# An antibody interface with ribonuclease P protein component 4

The target was ribonuclease P protein component 4 from Nanoarchaeota.

Target sequence: MKQKKSKYIYDNIAIDRIRYLYKLSIENIDNIDLSRRYIFILWKIKNKARIRLPDDIRNKFCKRCYTPWIIGKTLRIRIRKGRIIYSCLYCGKVKRFIIRKNLKNI

Starting antibody Fv, with heavy (HC) and light (LC) chains each numbered sequentially: VH: QVQLLQSGAELVRPGASVTLSCKASGYTFTSYDMHWVKQTPVRGLDWIGAFLPGIGASASNQKVKGRAILTADKSSSTAYMELRSLTSEDSAVYYCTRSRPGGAMDVWGTGTTVTVSS VL: DVLMTQTPLSLPVSLGGQASISCRSSQSLDDDDDYNDLEWYLQKPGQSPKLLIYKVSNRFSGVPDRFSGSGSGTDFTLKISRVETEDLGVYYCFQYPFMSGTFGGGTKLEIK

Here is the predicted structure of the unmutated complex.
Amino acid sequence: MKQKKSKYIYDNIAIDRIRYLYKLSIENIDNIDLSRRYIFILWKIKNKARIRLPDDIRNKFCKRCYTPWIIGKTLRIRIRKGRIIYSCLYCGKVKRFIIRKNLKNI
Amino acid sequence: QVQLLQSGAELVRPGASVTLSCKASGYTFTSYDMHWVKQTPVRGLDWIGAFLPGIGASASNQKVKGRAILTADKSSSTAYMELRSLTSEDSAVYYCTRSRPGGAMDVWGTGTTVTVSS
Amino acid sequence: DVLMTQTPLSLPVSLGGQASISCRSSQSLDDDDDYNDLEWYLQKPGQSPKLLIYKVSNRFSGVPDRFSGSGSGTDFTLKISRVETEDLGVYYCFQYPFMSGTFGGGTKLEIK
């Protein structure tokens, strides 16, 4: 019974579906609307399950237009002093990450 | 010239449904998402949802989930919102407005007034 | 769901004065993203809303340079220098993250 199962079991099922949909989105990148539809669906699953996306997927698509990010095709990455800058080539959204201090000595 | 032409005012009874239309012209209909926005004097603007013709899907806010059905007819470049199980709280002006995927709502319709009366 | 808290609710100003409107998002993102696609809209009396600012600080076509947007993270500001009568109306901030659009509650700009 779903009510008697731990949230851990439900979350793992949702994560498996999310990973499969992400794989489909990448495999279909030449049909960008279909690819975006797969990202849209996985986002709905994540919200319905009230879980966090897997770390290996979380920053691999645009959260504004749902385009999966492939460097050189749908994503441009630049490094400016102290920041990593992602530019979505489909909608133009810019996302910036601050380079963490504990990584500066590597 | 880009235009969003909205259907005329509606007077409806509580418990009924209403379907509002938004006819687009002057641009490629399927290249833009269509949003629906509710306005009341008390709450101001409330985003209802959007239909995304590029991916053939829609999204709506939690307050109207299950009651708002967003569709479109690509051949007539017309977006539709059906709002079911109406109450007096649904009395409002409803706007359609377009955006590019990932973009802002740059063109707005003139609004349709819906009055739900007992 | 993101909640947008907009302050003040009513903002009386003198013509030629400066106005500042604040918008605060309730959601803290999981990512190290310091940019948002926050938008500002103006609705003048008897008119449909119109886009003023997109991507936090970009003025839409035809918007005078006395409008400026700024902010990051969860805190955003719209500033209007040299307020004119055509600037009067209700201002709304808007955010559309993750298929869930949210307007702020609105700020009515009016003459003292």

All structures and binding outcomes here are computed predictions, with no experimental measurements behind them.

## CDR-H2, CDR-H3 and the acidic CDR-L1 loop

The first variant combined HC Leu52→Gln with LC Asp37→His and gave a large predicted loss against the baseline, the best design at any given point. No reliable binding pose emerged. HC Leu52 had made no stable contact, whereas LC Asp37 had packed against target Arg64 and formed a salt bridge with target Lys93. Losing that negative charge may have mattered, although the edits were not separated.

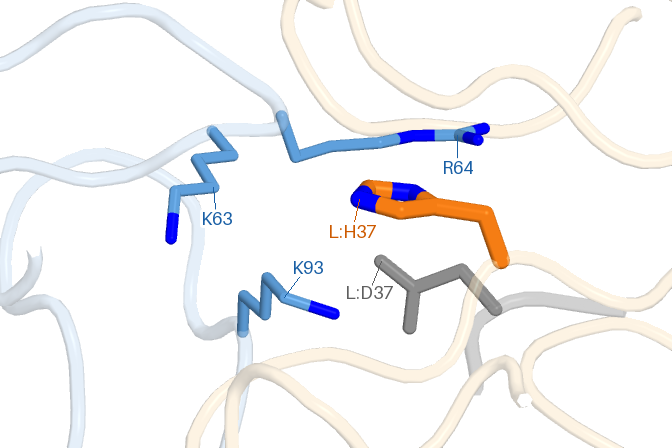
LC Asp37→His is overlaid on the earlier pose near target Lys63, Arg64 and Lys93, with the old side chain gray, the new one orange and target residues blue. Each close-up shows one of several predicted models, with close polar atoms joined by dashes; the description keeps to bonds found in a majority of the models.

With HC Gly102→Glu and LC Tyr35→Phe, predicted binding was greatly reduced, and the complex could not be placed with confidence. The backbone of HC Gly102 had hydrogen-bonded to target Arg64, while LC Tyr35 had no lasting contact. Glycine allows close approaches and unusual backbone angles, which glutamate may have prevented.

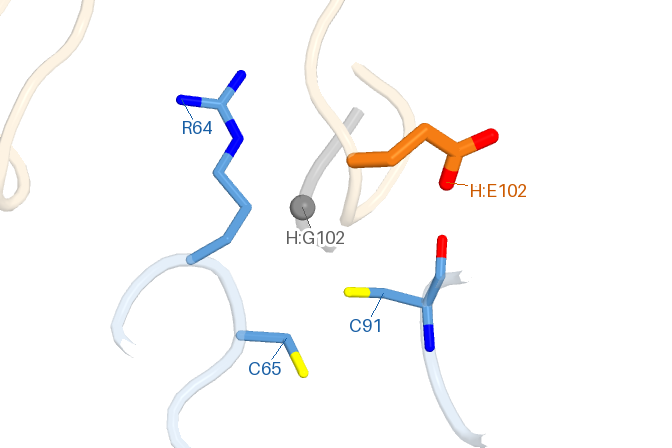
HC Gly102→Glu is shown with target Arg64, Cys65 and Cys91.

Pairing HC Leu52→Thr with LC Asp34→Asn was computed to be strongly unfavorable, again leaving the pose uncertain. HC Leu52 had no regular partner and LC Asp34 only grazed target Arg96, so direct contacts did not explain the loss.

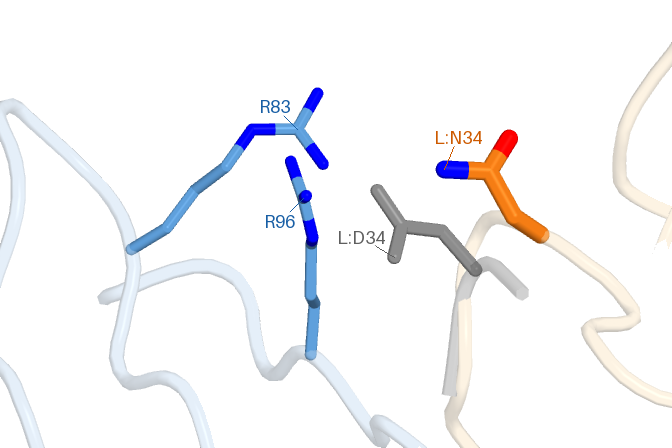
LC Asp34→Asn is overlaid on the earlier pose beside target Arg83 and Arg96.

## The helical face of the target

HC Ala57→Leu produced a predicted gain. In CDR-H2, alanine had reached only Phe40 of the target helix, but leucine also packed against Arg37 and Ile41, probably burying more nonpolar surface. Farther away, LC Asp30 and Asp31 gained salt bridges to target Lys46 and Arg52, respectively. This variant became the baseline.

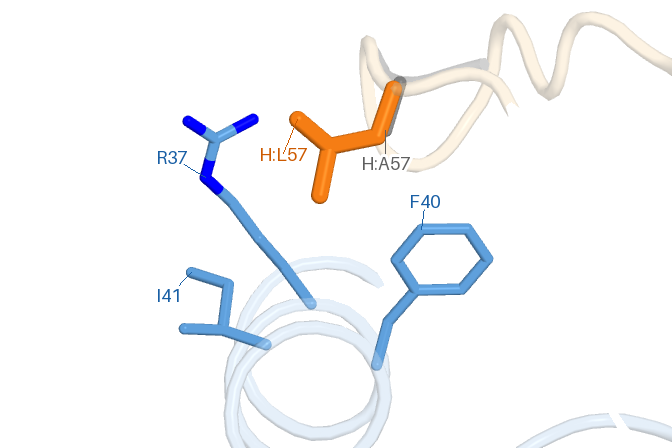
HC Ala57→Leu is shown with target Arg37, Phe40 and Ile41.

A variant carrying HC Ile55→Trp and LC Asp32→Thr was predicted to bind much more weakly. Tryptophan kept the isoleucine's contacts with target Arg36, Arg37 and Phe40 and added contacts with target Asp33, but HC Leu57 lost its packing against target Arg37. Threonine gave up the aspartate's salt bridges to target Lys63 and Lys95. LC Asp33 picked up the latter, while the bridges from LC Asp30 and Asp31 disappeared. Crowding on the helix, lost charge pairing or both could have been responsible.

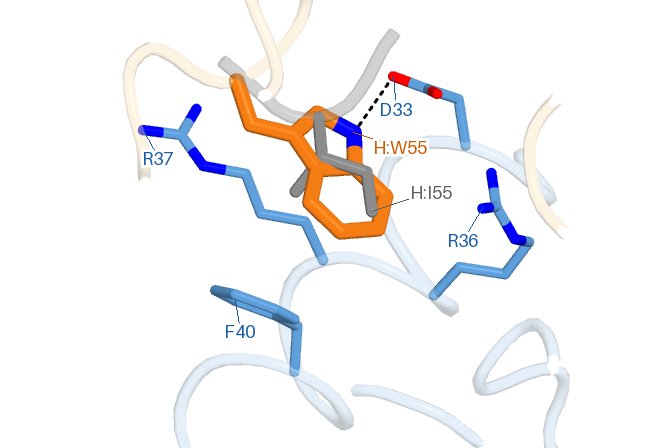
HC Ile55→Trp is shown with target Asp33, Arg36, Arg37 and Phe40.

## The target's Arg64 loop and its neighbors

HC Pro101→Phe together with HC Gly103→Leu was predicted to be damaging. In CDR-H3, proline had rested on target Arg36 and Tyr90, whereas phenylalanine lay against Arg64, Cys65, Tyr90 and Cys91. Leucine packed against target Arg64 in place of the glycine's backbone hydrogen bond. That arginine also lost its contacts with HC Gly102, LC Asp37 and LC Glu39 and ended up near the positively charged LC Lys55. The added bulk appeared to disrupt a polar network.

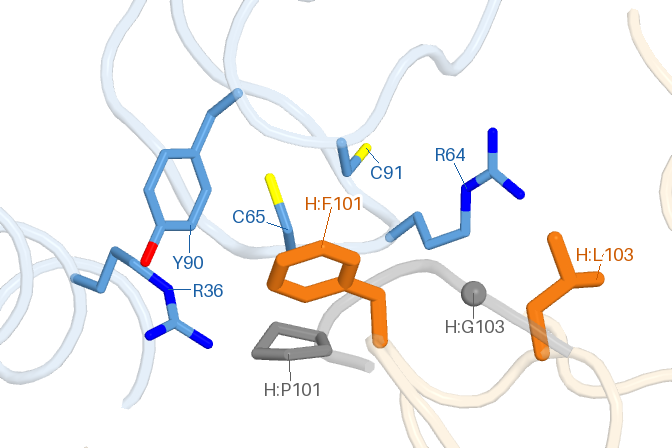
HC Pro101→Phe and Gly103→Leu are shown with target Arg36, Arg64, Cys65, Tyr90 and Cys91.

LC Asn36→Lys with LC Phe98→Ile left predicted binding essentially unchanged. Asparagine had barely met the target, and lysine put a like charge near target Arg96. In CDR-L3, phenylalanine had packed against target Trp43, Phe61, Cys62, Lys63 and Tyr66, with a backbone hydrogen bond to Lys63. Isoleucine kept only the packing on Lys63 and Tyr66, and salt bridges from LC Asp30, Asp31 and Asp32 were lost. These contacts seemed dispensable, but the edits were not kept.

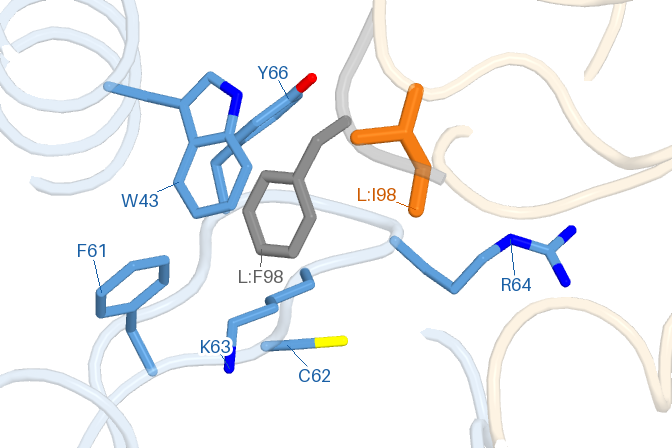
LC Phe98→Ile is shown with target Trp43, Phe61, Lys63 and Tyr66.

LC Asp34→Glu was predicted to be tolerated, with no clear gain, and the baseline stayed. Aspartate had only brushed target Lys95 and Arg96, while the longer glutamate formed salt bridges with target Arg83 and Arg96. LC Asp32 gained a bridge to target Arg58 as LC Asp31 lost its own to target Arg52. Such peripheral ion pairs may add little because they compete with water.

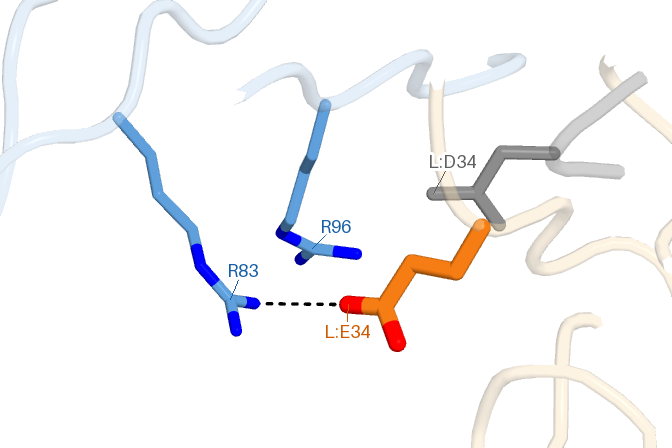
LC Asp34→Glu is shown with target Arg83 and Arg96.

Introducing HC Gly54→Arg and HC Gly102→Arg brought a large predicted loss. HC Gly54 had scarcely reached target Asp33; arginine formed a salt bridge with it but also approached target Arg36. HC Arg102 packed against target Cys91 and lacked the glycine's hydrogen bond to target Arg64, which also lost LC Asp37 and Glu39 as partners. As with glutamate, a side chain at HC 102 may have been hard to accommodate.

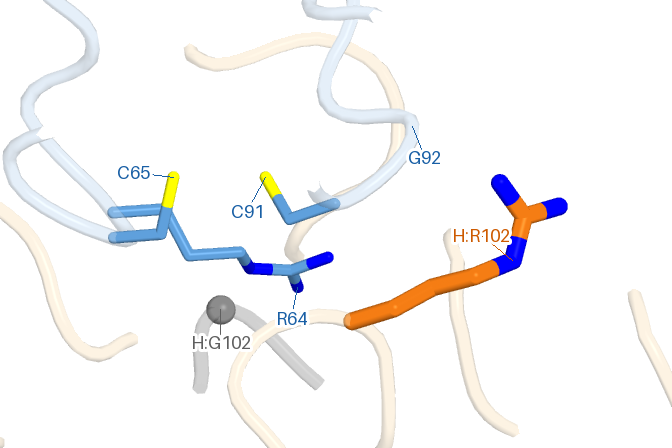
HC Gly102→Arg is shown with target Arg64, Cys65, Cys91 and Gly92.

## CDR-L3 and the base of CDR-H3

Predicted binding was improved by HC Met105→Leu with LC Phe98→Pro, and both edits entered the baseline. Neither residue at HC 105 made a stable target contact. Proline kept the packing against target Trp43, Lys63 and Tyr66 but lost Phe61, Cys62 and the backbone hydrogen bond, and LC Asp32 lost its salt bridges. The contacts did not explain the gain. Proline might have stiffened CDR-L3, or leucine might have better supported CDR-H3.

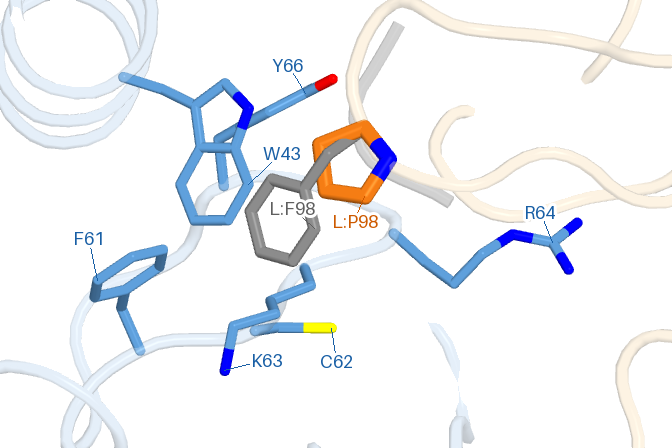
LC Phe98→Pro is shown with target Trp43, Phe61, Lys63 and Tyr66.

The combination of HC Pro101→Gln and LC Met99→Tyr was predicted to be severely damaging and yielded no dependable pose. HC Pro101 had packed against target Arg36 and Tyr90. LC Met99 had lain on target Phe40, Trp43 and Lys44, with a backbone hydrogen bond to Tyr66. A rigid ring might fit there less well than flexible methionine, though losing the proline could also account for the result.

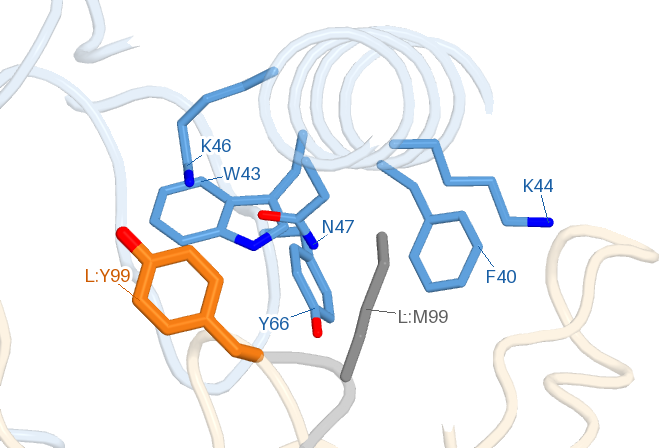
LC Met99→Tyr is overlaid on the earlier pose near target Phe40, Trp43, Lys44 and Tyr66.

## CDR-L1 and the target's basic strand

LC Tyr35→Phe with LC Glu39→Asp was computed to be neutral and was not carried forward. Neither aromatic residue held a target contact, and the shorter aspartate lost the glutamate's salt bridge to target Arg64. That bridge alone therefore seemed nonessential. The tolerance of LC Phe35 also pointed to HC Gly102→Glu as the likelier cause of the loss when those two were paired.

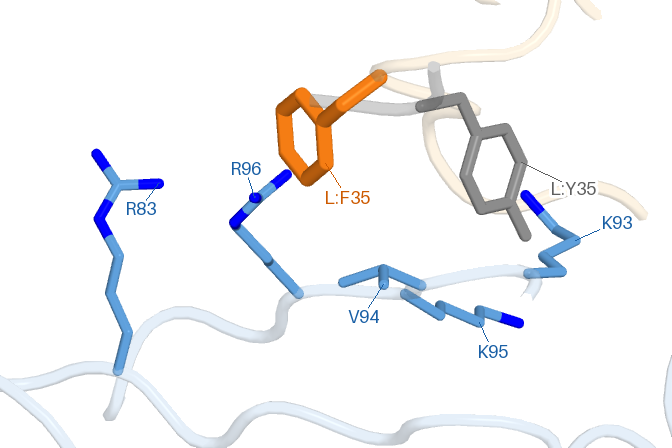
LC Tyr35→Phe is shown with target Arg83, Lys93, Val94, Lys95 and Arg96.

The variant with HC Gly54→Arg and LC Tyr35→Glu was predicted to bind more tightly and became the baseline. HC Arg54 packed against target Asp33, which glycine had only grazed, this time without a salt bridge. LC Glu35 made a backbone hydrogen bond to target Lys93 where tyrosine had been unengaged, and its charge plausibly suited this basic strand. Neither edit could be credited alone, but the result suggested that HC Arg102 had driven the earlier double-arginine loss.

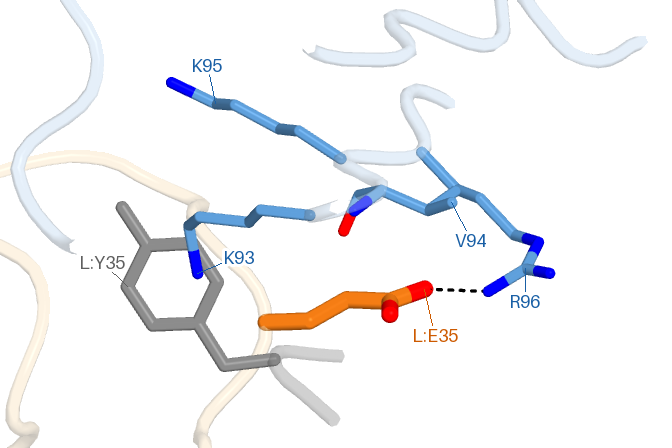
LC Tyr35→Glu is shown with target Lys93, Val94, Lys95 and Arg96.

## Heavy-chain and CDR-L3 packing sites

HC Gly56→Phe plus HC Pro101→Thr was computed to be unfavorable. Phenylalanine, like glycine, made only glancing contact with target Arg37. Threonine kept the proline's packing on target Tyr90 and added Cys65. The contacts offered no clear cause, though replacing a glycine and a proline could have altered loop shapes.

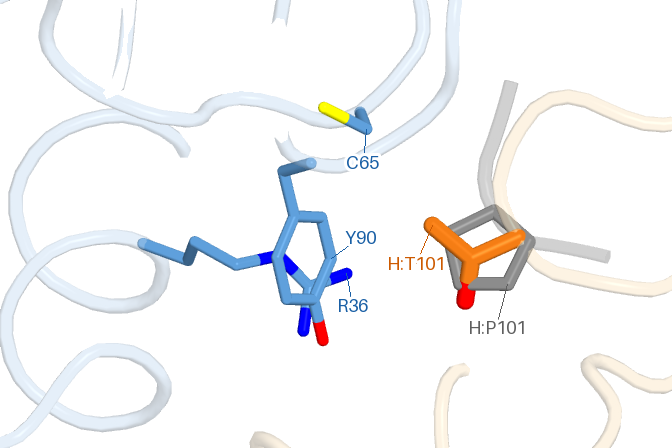
HC Pro101→Thr is shown with target Arg36, Cys65 and Tyr90.

A large predicted loss followed HC Ile55→Asp with LC Glu35→Val, and no credible pose remained. HC Ile55 had packed against target Asp33, Arg36, Arg37 and Phe40 and hydrogen-bonded to Arg37 through backbone. Despite the nearby arginines, aspartate was probably a poor substitute for this nonpolar packing. Valine meanwhile removed the acidic side chain beside target Lys93.

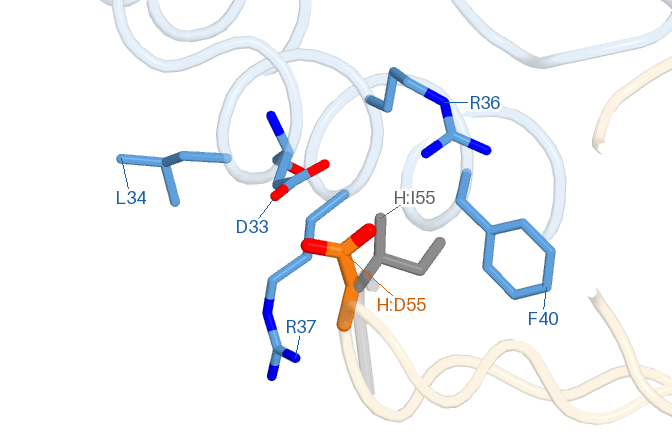
HC Ile55→Asp is overlaid on the earlier pose near target Asp33, Arg36, Arg37 and Phe40.

LC Pro98→Tyr alone sharply reduced predicted binding. Tyrosine kept target Trp43 and Lys63 and restored the backbone hydrogen bond to Lys63, but lost target Tyr66, which phenylalanine, isoleucine and proline had all contacted. HC Pro101 regained target Arg36. Since phenylalanine had fitted earlier, ring size alone was an unlikely explanation; the hydroxyl or the lost Tyr66 packing may have mattered.

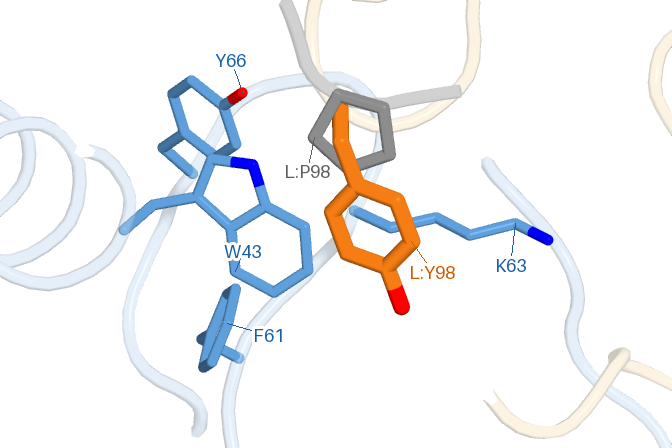
LC Pro98→Tyr is shown with target Trp43, Phe61, Lys63 and Tyr66.

LC Asp34→Asn with LC Tyr96→Asn was predicted to be highly damaging. Neither residue at LC 34 had a lasting contact. Tyrosine had packed against target Arg64; asparagine still touched it and added hydrogen bonds, while LC Glu39 lost its salt bridge. An aromatic ring may support this arginine better, although both variants containing LC Asn34 fared poorly.

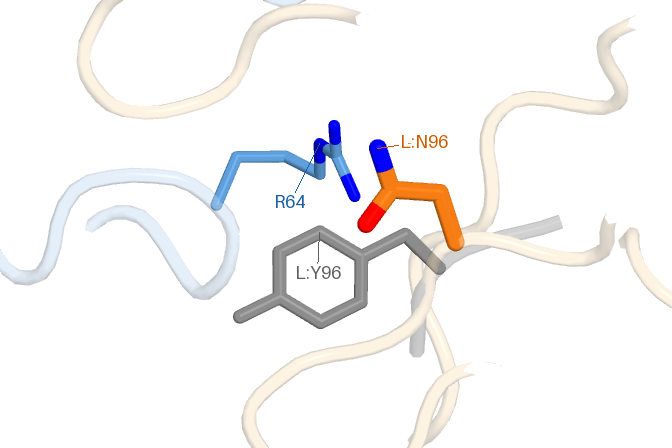
LC Tyr96→Asn is shown with target Arg64.

## What this target wants from a binder

The best design carried HC Gly54→Arg, Ala57→Leu and Met105→Leu with LC Tyr35→Glu and Phe98→Pro. It had a confidently modelled interface and was predicted to bind much more tightly than the starting antibody.

Final sequences: VH: QVQLLQSGAELVRPGASVTLSCKASGYTFTSYDMHWVKQTPVRGLDWIGAFLPRIGLSASNQKVKGRAILTADKSSSTAYMELRSLTSEDSAVYYCTRSRPGGALDVWGTGTTVTVSS VL: DVLMTQTPLSLPVSLGGQASISCRSSQSLDDDDDENDLEWYLQKPGQSPKLLIYKVSNRFSGVPDRFSGSGSGTDFTLKISRVETEDLGVYYCFQYPPMSGTFGGGTKLEIK

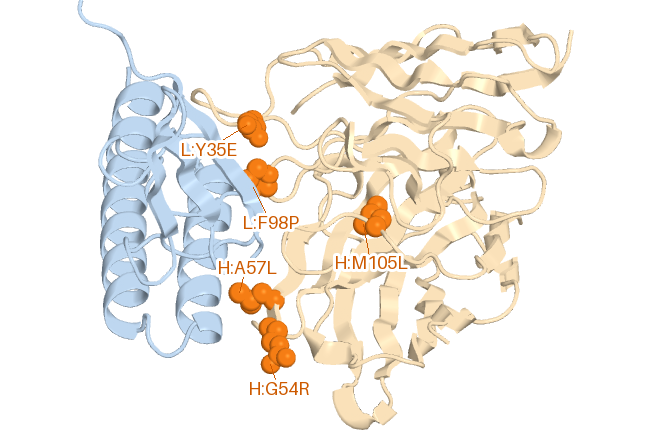
The whole final complex is shown with the target pale blue, the binder pale orange and the side chains that differ from the start as orange spheres.

On the target's helix, the predictions favor aliphatic side chains around Phe40: HC Ile55, HC Leu57 and HC Leu52, which packed against target Phe40 and Tyr66 in the final model. HC Leu57 was the only gain traced to a single edit. LC Pro98 and Met99 covered the adjoining target Trp43 and Tyr66. HC Arg54 beside target Asp33 and HC Leu105 were each favored as part of a pair.

Around target Arg64, the predictions favor backbone hydrogen bonds involving HC Gly102 and Gly103, with HC Pro101 against target Tyr90 and the ring of LC Tyr96 against the arginine. LC Glu39 supplied a salt bridge that appeared expendable. Near target Lys93, they favor acidic residues at LC 35 and 37, and an acid at LC 34 also seems worth keeping.

The predictions argue against tyrosine at LC 98 and, on evidence from paired edits, against replacing HC 101–103 or LC Met99, putting tryptophan or aspartate at HC 55, or making HC 52 polar. Extra peripheral salt bridges did not by themselves improve predicted binding.